The target is a bacterial Cupin type-2 domain-containing protein.

Target sequence: MRVVMGGDRNSTYGGLFTGQVELEMLNETPADSEPDTARVHFSDGAVTNWHHHPGGQLLFVVSGRGRVGTRDDASISLEPGTLVVAPPDEAHWHGAASGVDCTMLAVTWGTTCWHDEVPDLGG

Starting minibinder sequence: SNDAGLDPEEREEKRVLRSMARALRRYIQMLEDLMKVELDEKLLEGHMIRKKYAQKILQQAEEAIAQ

Modelled complex:
């Protein structure tokens, strides 16, 4: 297990984020059949860019309040105990709800394909 | 205080873990149902991989609840 300090847009996993995100890799493997697992903390409304996963992703909301969006649903509010299932290749974004923090456990199969597109959060 | 009884944070943590365990059990059941009718070997393998890992996470959640 490796703990990674966040706070930089390019700090870990090559991910693209708006705001402060801290990521702790719990398991990382070179095999496509094995997922990467991470504990991800989104501070004060921080979110990912749009992205997709070739093998899909599971997101568990551990604490705080989250949000997730797809092309069909602009923004869905998430509470602790919620499981989000992102199917293979479905574009989405996720993070903390506006003005609050959110901690998620992310289980991800395949190399994430990050889009340059920042989600439209309004305002 | 003597009258605190239960730790509110521990109750909320266990509530969250139980909710996650229920969601995982439903997800595993969905994968099992898909595996019964899936004819594509690569898609079948994907369901199996995700089920195996979901079961591992479920076991960890159940252990944490029991503490």
């Amino acid at each position: 297990m490796r703990v990674v300090m966040g706070g930089d847009r390019n700090s870990t996993y090559g991910g693209l984020f708006t705001g402060q995100v801290e990521l702790e890799m719990l398991n990382e493997t070179p095999a496509d059949s094995e997922p990467d697992t991470a504990r991800v903390h989104f501070s004060d409304g921080a979110v990912t860019n749009w992205h997709h996963h070739p093998g899909g992703q599971l997101l568990f909301v551990v604490s705080g309040r989250g949000r997730v969006g797809t092309r069909d649903d602009a923004s869905i509010s998430l509470e602790p105990g919620t499981l989000v299932v992102a199917p293979p290749d479905e574009a989405h974004w996720h993070g903390a709800a506006s003005g609050v923090d959110c901690t998620m456990l992310a289980v991800t199969w395949g190399t994430t394909c990050w889009h340059d597109e920042v989600p439209d959060l309004g305002g | 205080s003597n009258d605190a009884g239960l730790d509110p944070e521990e109750r909320e943590e266990k509530r969250v873990l139980r909710s996650m365990a229920r969601a995982l059990r439903r997800y595993i059941q969905m994968l099992e149902d898909l595996m019964k009718v899936e004819l594509d070997e690569k898609l079948l393998e994907g369901h199996m991989i995700r089920k195996k890992y979901a079961q591992k996470i479920l076991q960890q959640a159940e252990e944490a609840i029991a503490q």

Every structure and binding outcome we discuss comes from computation, and nothing has been measured.

## Ser19Phe

We begin with binder edit Ser19Phe, whose predicted binding outlook is negative. In the starting design, our first reference, this helix 1 serine hydrogen-bonds to the backbone of target Gly81. Phenylalanine gets no reliable placement, perhaps because its ring is too bulky here.

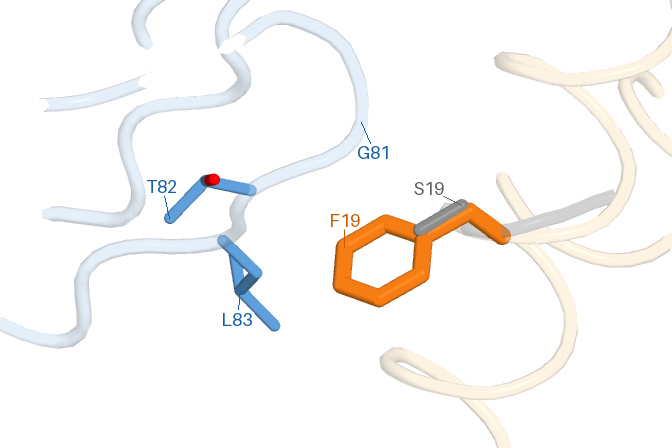
Ser19Phe is overlaid on the earlier pose, with the old side chain gray, the new one orange, and target Gly81, Thr82 and Leu83 blue. In every panel, a dashed line is a polar contact in that particular model; the text follows the consensus of the predictions, so the two can differ.

## Met20Phe

Introduced into helix 1, Met20Phe gives a predicted affinity that is greatly improved. Methionine touches target Phe60 and Gly81, whereas phenylalanine meets Phe60 and Leu105, a hydrophobic pair that plausibly suits an aromatic ring.

The binder also shifts. Its Val16 leaves target Pro80, and its Ser19 loses target Gly81, hydrogen bond included. In exchange, binder Ala23 reaches target Phe60, and binder Tyr53 reaches target Ser33 and Glu34. This variant becomes the reference.

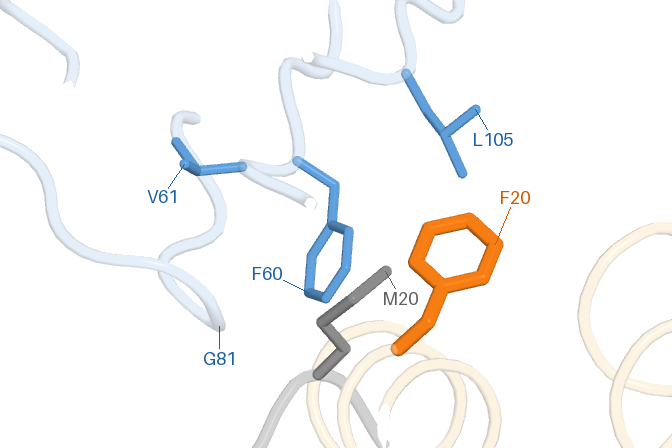
Met20Phe appears with target Phe60, Val61, Gly81 and Leu105.

## Tyr27Glu

With Tyr27Glu, the modelled complex seems far more loosely bound. This helix 1 tyrosine covers Leu58, Leu83 and Val85 on the target's strands, while glutamate's position is uncertain. Burying a charge against those nonpolar side chains is probably costly, and we keep tyrosine.

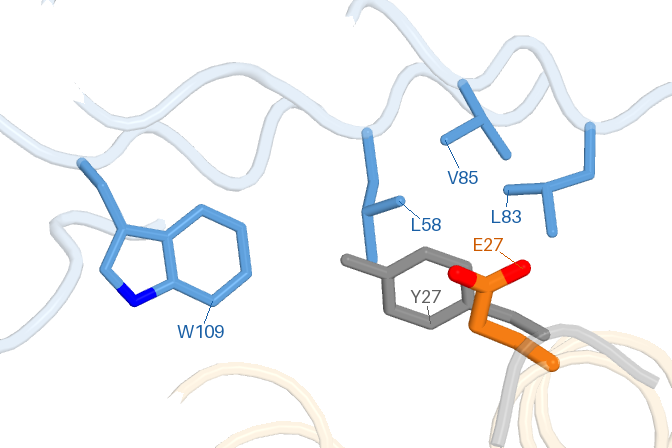
Tyr27Glu is shown beside target Leu58, Leu83, Val85 and Trp109.

## Phe20Tyr

Here is the call for Phe20Tyr: predicted binding is sharply down. The reference ring rests against target Phe60 and Leu105, but tyrosine finds no dependable arrangement. Only a hydroxyl is added, suggesting that this site lacks either room or a polar partner for it.

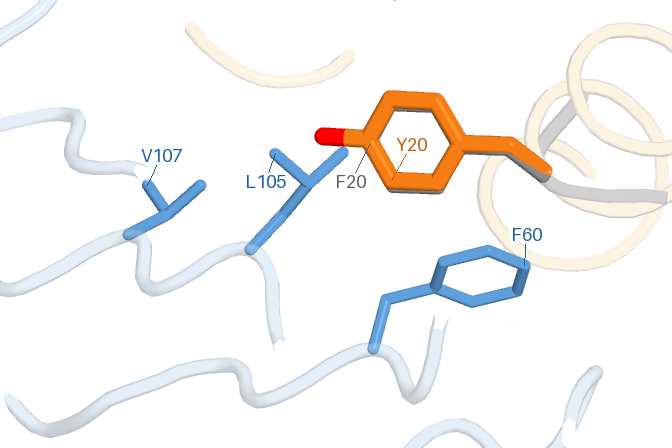
Phe20Tyr is laid onto the earlier pose beside target Phe60, Leu105 and Val107.

## Phe20Arg

If Phe20Arg goes ahead, the reference is expected to remain much the better binder. Phenylalanine's contacts with target Phe60 and Leu105 give way to an unsettled model. A flexible, charged side chain is presumably a poor match for that greasy surface.

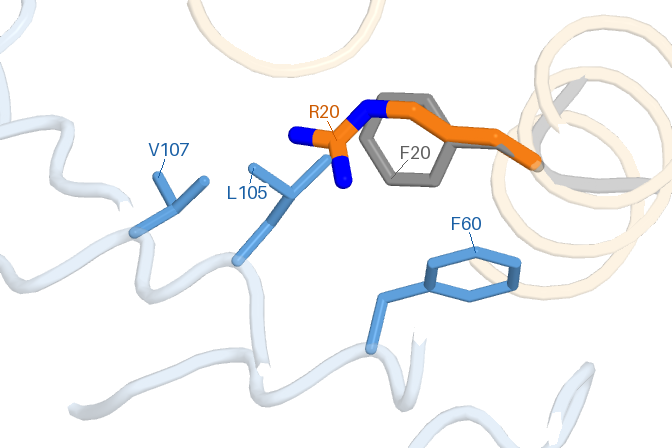
Phe20Arg is superimposed on the earlier pose, with target Phe60, Leu105 and Val107.

## Arg50Gly

Taken alone, the Arg50Gly variant is predicted to bind far less tightly than the reference. From helix 2, arginine hydrogen-bonds to the backbone of target Gly55 and lies against Pro88 and Trp109. Glycine has no side chain to do either job, which may explain why its placement is unreliable.

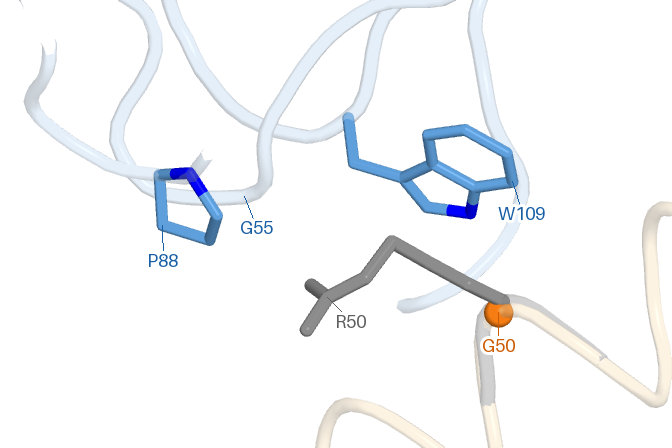
Arg50Gly is overlaid on the earlier pose near target Gly55, Pro88 and Trp109.

## Lys14Met

For Lys14Met, the computed binding outlook is strongly negative. Neither residue at this helix 1 position holds a lasting contact with the target. Elsewhere, binder Tyr53 loses target Ser33, but the contacts do not really explain so large a drop. Lysine stays.

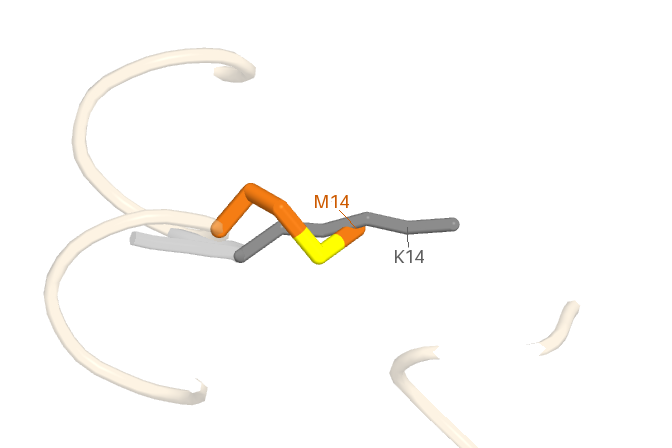
Lys14Met is shown with no target residue close enough to draw.

## Arg50Asn

Introduced into the binder, Arg50Asn gives a predicted affinity that is severely compromised. Where arginine engages target Gly55, Pro88 and Trp109, asparagine cannot be placed with confidence. It can donate hydrogen bonds too, so arginine's reach or charge probably matters.

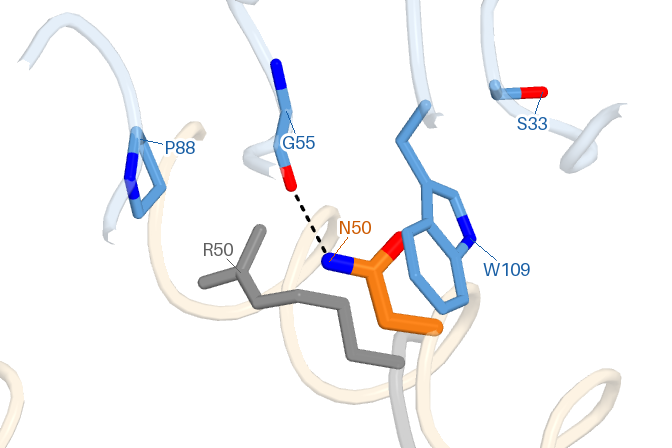
Arg50Asn appears with target Ser33, Gly55, Pro88 and Trp109.

## Phe20Leu

With Phe20Leu, the modelled complex seems much more loosely bound. Leucine keeps target Phe60 but misses Leu105, and binder Tyr53 loses target Ser33. Being hydrophobic is apparently not enough: of the residues tried here, only phenylalanine reliably spans Phe60 and Leu105, and we retain it.

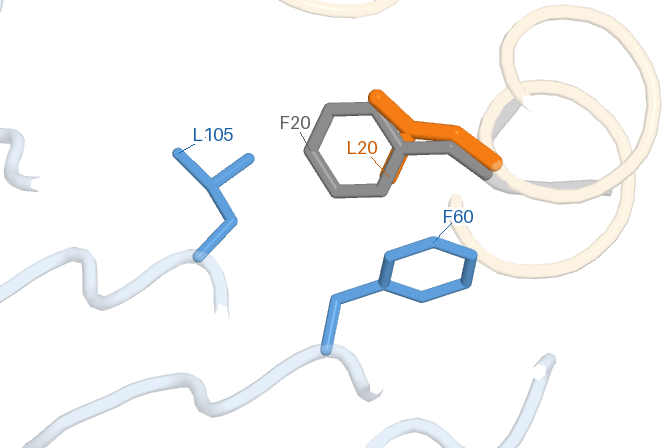
Phe20Leu is shown beside target Phe60 and Leu105.

## Leu34Glu

Here is the call for Leu34Glu: predicted binding is up. This helix 1 position has no persistent target contact before or after, so the contacts offer no explanation. Glutamate may simply suit a solvent-facing site better. We carry the edit into the reference.

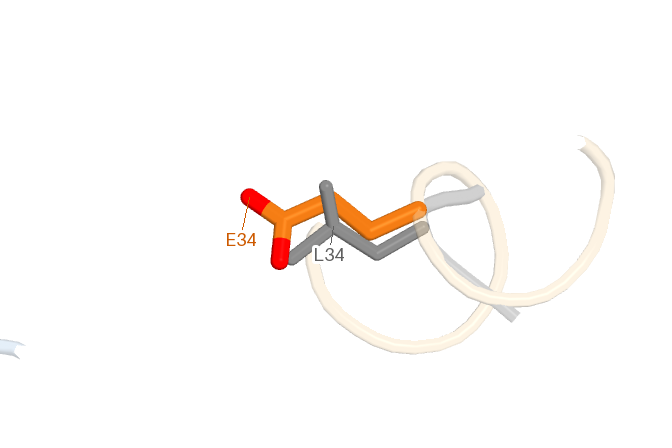
Binder edit Leu34Glu appears with no target residue within drawing distance.

## Tyr53Phe

If we make Tyr53Phe, the reference is expected to remain the better binder. This helix 2 tyrosine now hydrogen-bonds to target Ser33 and also touches target Glu34, Pro35 and Trp109. Phenylalanine keeps the last two but trades Ser33 and Glu34 for Thr37 and Val107, while binder Ile57 loses target Val107. Without its hydroxyl, the ring may settle where it competes with Ile57.

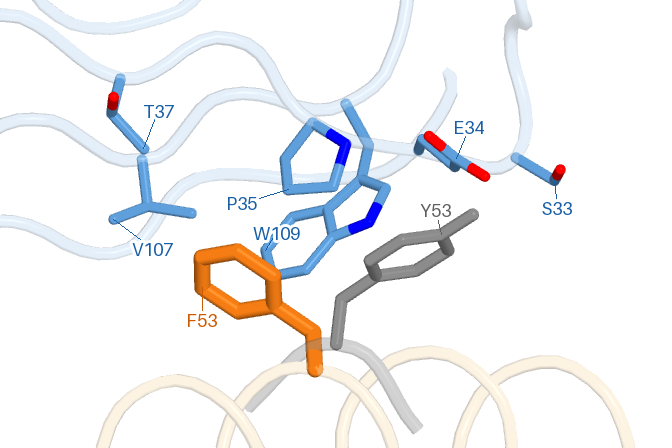
Tyr53Phe is shown among target Ser33, Glu34, Pro35, Thr37, Val107 and Trp109.

## Tyr53Gly

Taken alone, the Tyr53Gly variant is predicted to bind more tightly than the reference. Tyrosine's hydrogen bond to target Ser33 goes, and glycine only grazes target Pro35 and Trp109. However, binder Lys56 gains a salt bridge with target Glu34. Removing the ring, which phenylalanine retains, may let those charges meet. This variant becomes the reference.

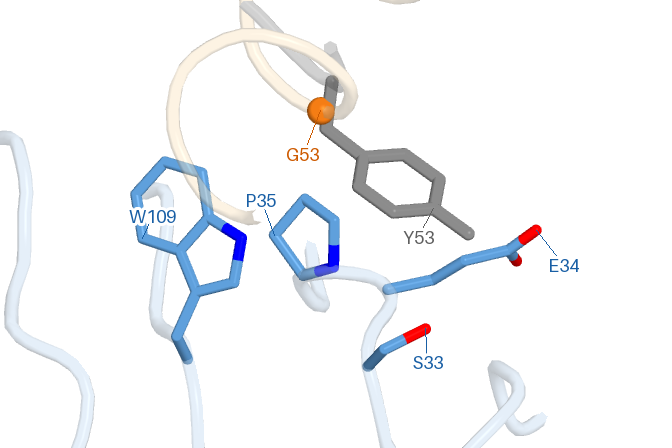
Tyr53Gly appears with target Ser33, Glu34, Pro35 and Trp109.

## Lys56Leu

For Lys56Leu, the predicted binding outlook is neutral. The salt bridge from helix 2 to target Glu34 gives way to a glancing contact. The bridge therefore looks dispensable, which cautions us against crediting it alone for the gain from Tyr53Gly. The reference keeps lysine.

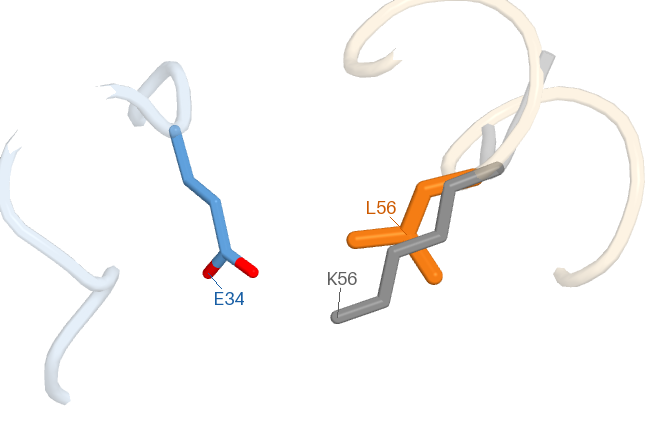
Lys56Leu is shown beside target Glu34.

## Ile49Arg

Introduced into helix 2, Ile49Arg gives a computed affinity that is roughly conserved. Isoleucine touches target Ser33, and arginine adds target Trp109. The extra contact may be offset by the cost of ordering a long side chain. We keep isoleucine.

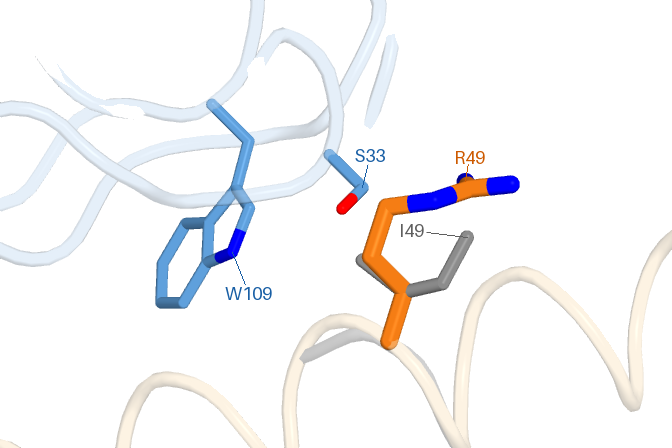
Ile49Arg appears with target Ser33 and Trp109.

## Ala23Val

With Ala23Val, the modelled complex seems about as tightly bound. Both residues sit against target Phe60 and Leu83 from helix 1. There appears to be room for a slightly larger nonpolar group, but it finds no new partner, and alanine stays.

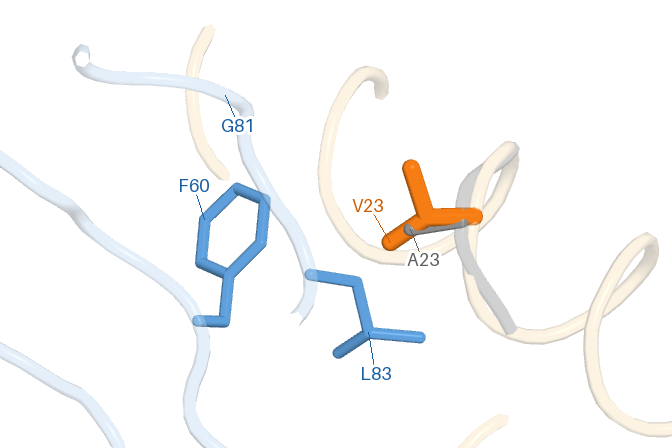
Ala23Val is shown near target Phe60, Gly81 and Leu83.

## Ser19Asn

Here is the call for Ser19Asn: predicted binding is essentially flat. Serine, whose hydrogen bond disappears with Met20Phe, now only brushes target Phe60 and Gly81, and asparagine brushes Phe60 alone. With so little contact, a modest polar swap probably matters little. The reference is unchanged.

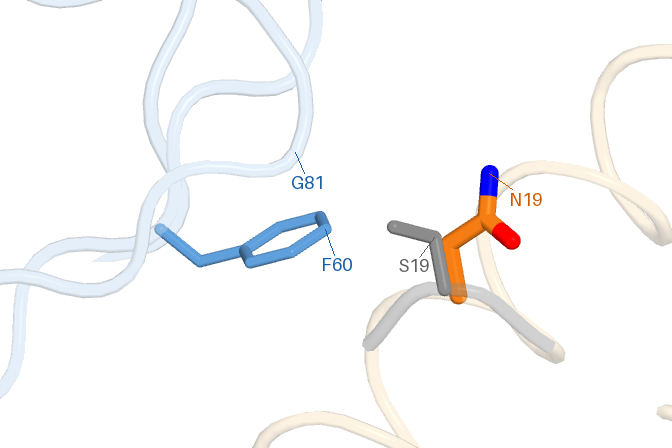
Ser19Asn appears with target Phe60 and Gly81.

## What this target wants

The best design overall carries Met20Phe, Leu34Glu and Tyr53Gly. Its interface is confidently modelled, and it is predicted to bind far better than the start.

Final sequence: SNDAGLDPEEREEKRVLRSFARALRRYIQMLEDEMKVELDEKLLEGHMIRKKGAQKILQQAEEAIAQ

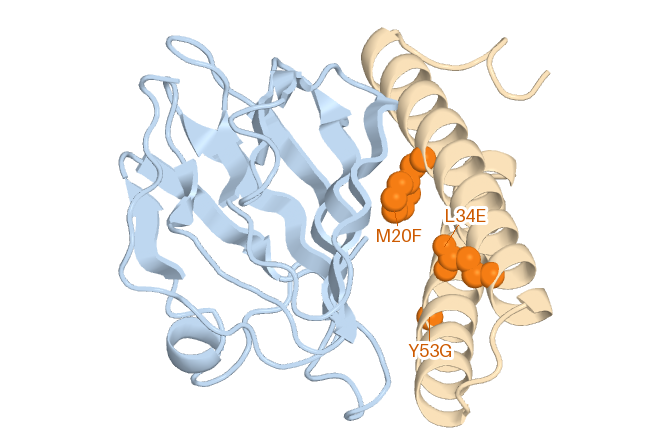
The whole final complex shows the target in pale blue and the binder in pale orange, with side chains that differ from the start as orange spheres.

The predictions favor a hydrophobic helix face laid across the target's strands. Binder Phe20 spans target Phe60 and Leu105, and binder Tyr27 covers target Leu58 and Val85. Around them, binder Val16 meets target Val62, binder Ile57 meets target Val107, and binder position 23 accepts alanine or valine. The favored polar anchor is binder Arg50, which reaches the backbone of target Gly55 while lying against Pro88 and Trp109.

Elsewhere on the binder, the models prefer glycine to either ring tried at 53, and tolerate the alternatives tried at 49 and 56. Away from the interface, they favor lysine at 14 and glutamate at 34, for reasons the contacts leave open.

They advise against a polar, charged or aliphatic replacement for Phe20, an acid at 27, and a short side chain at 50. At 19, they favor a small polar residue over a bulky ring, although the ring is tested only in the starting design.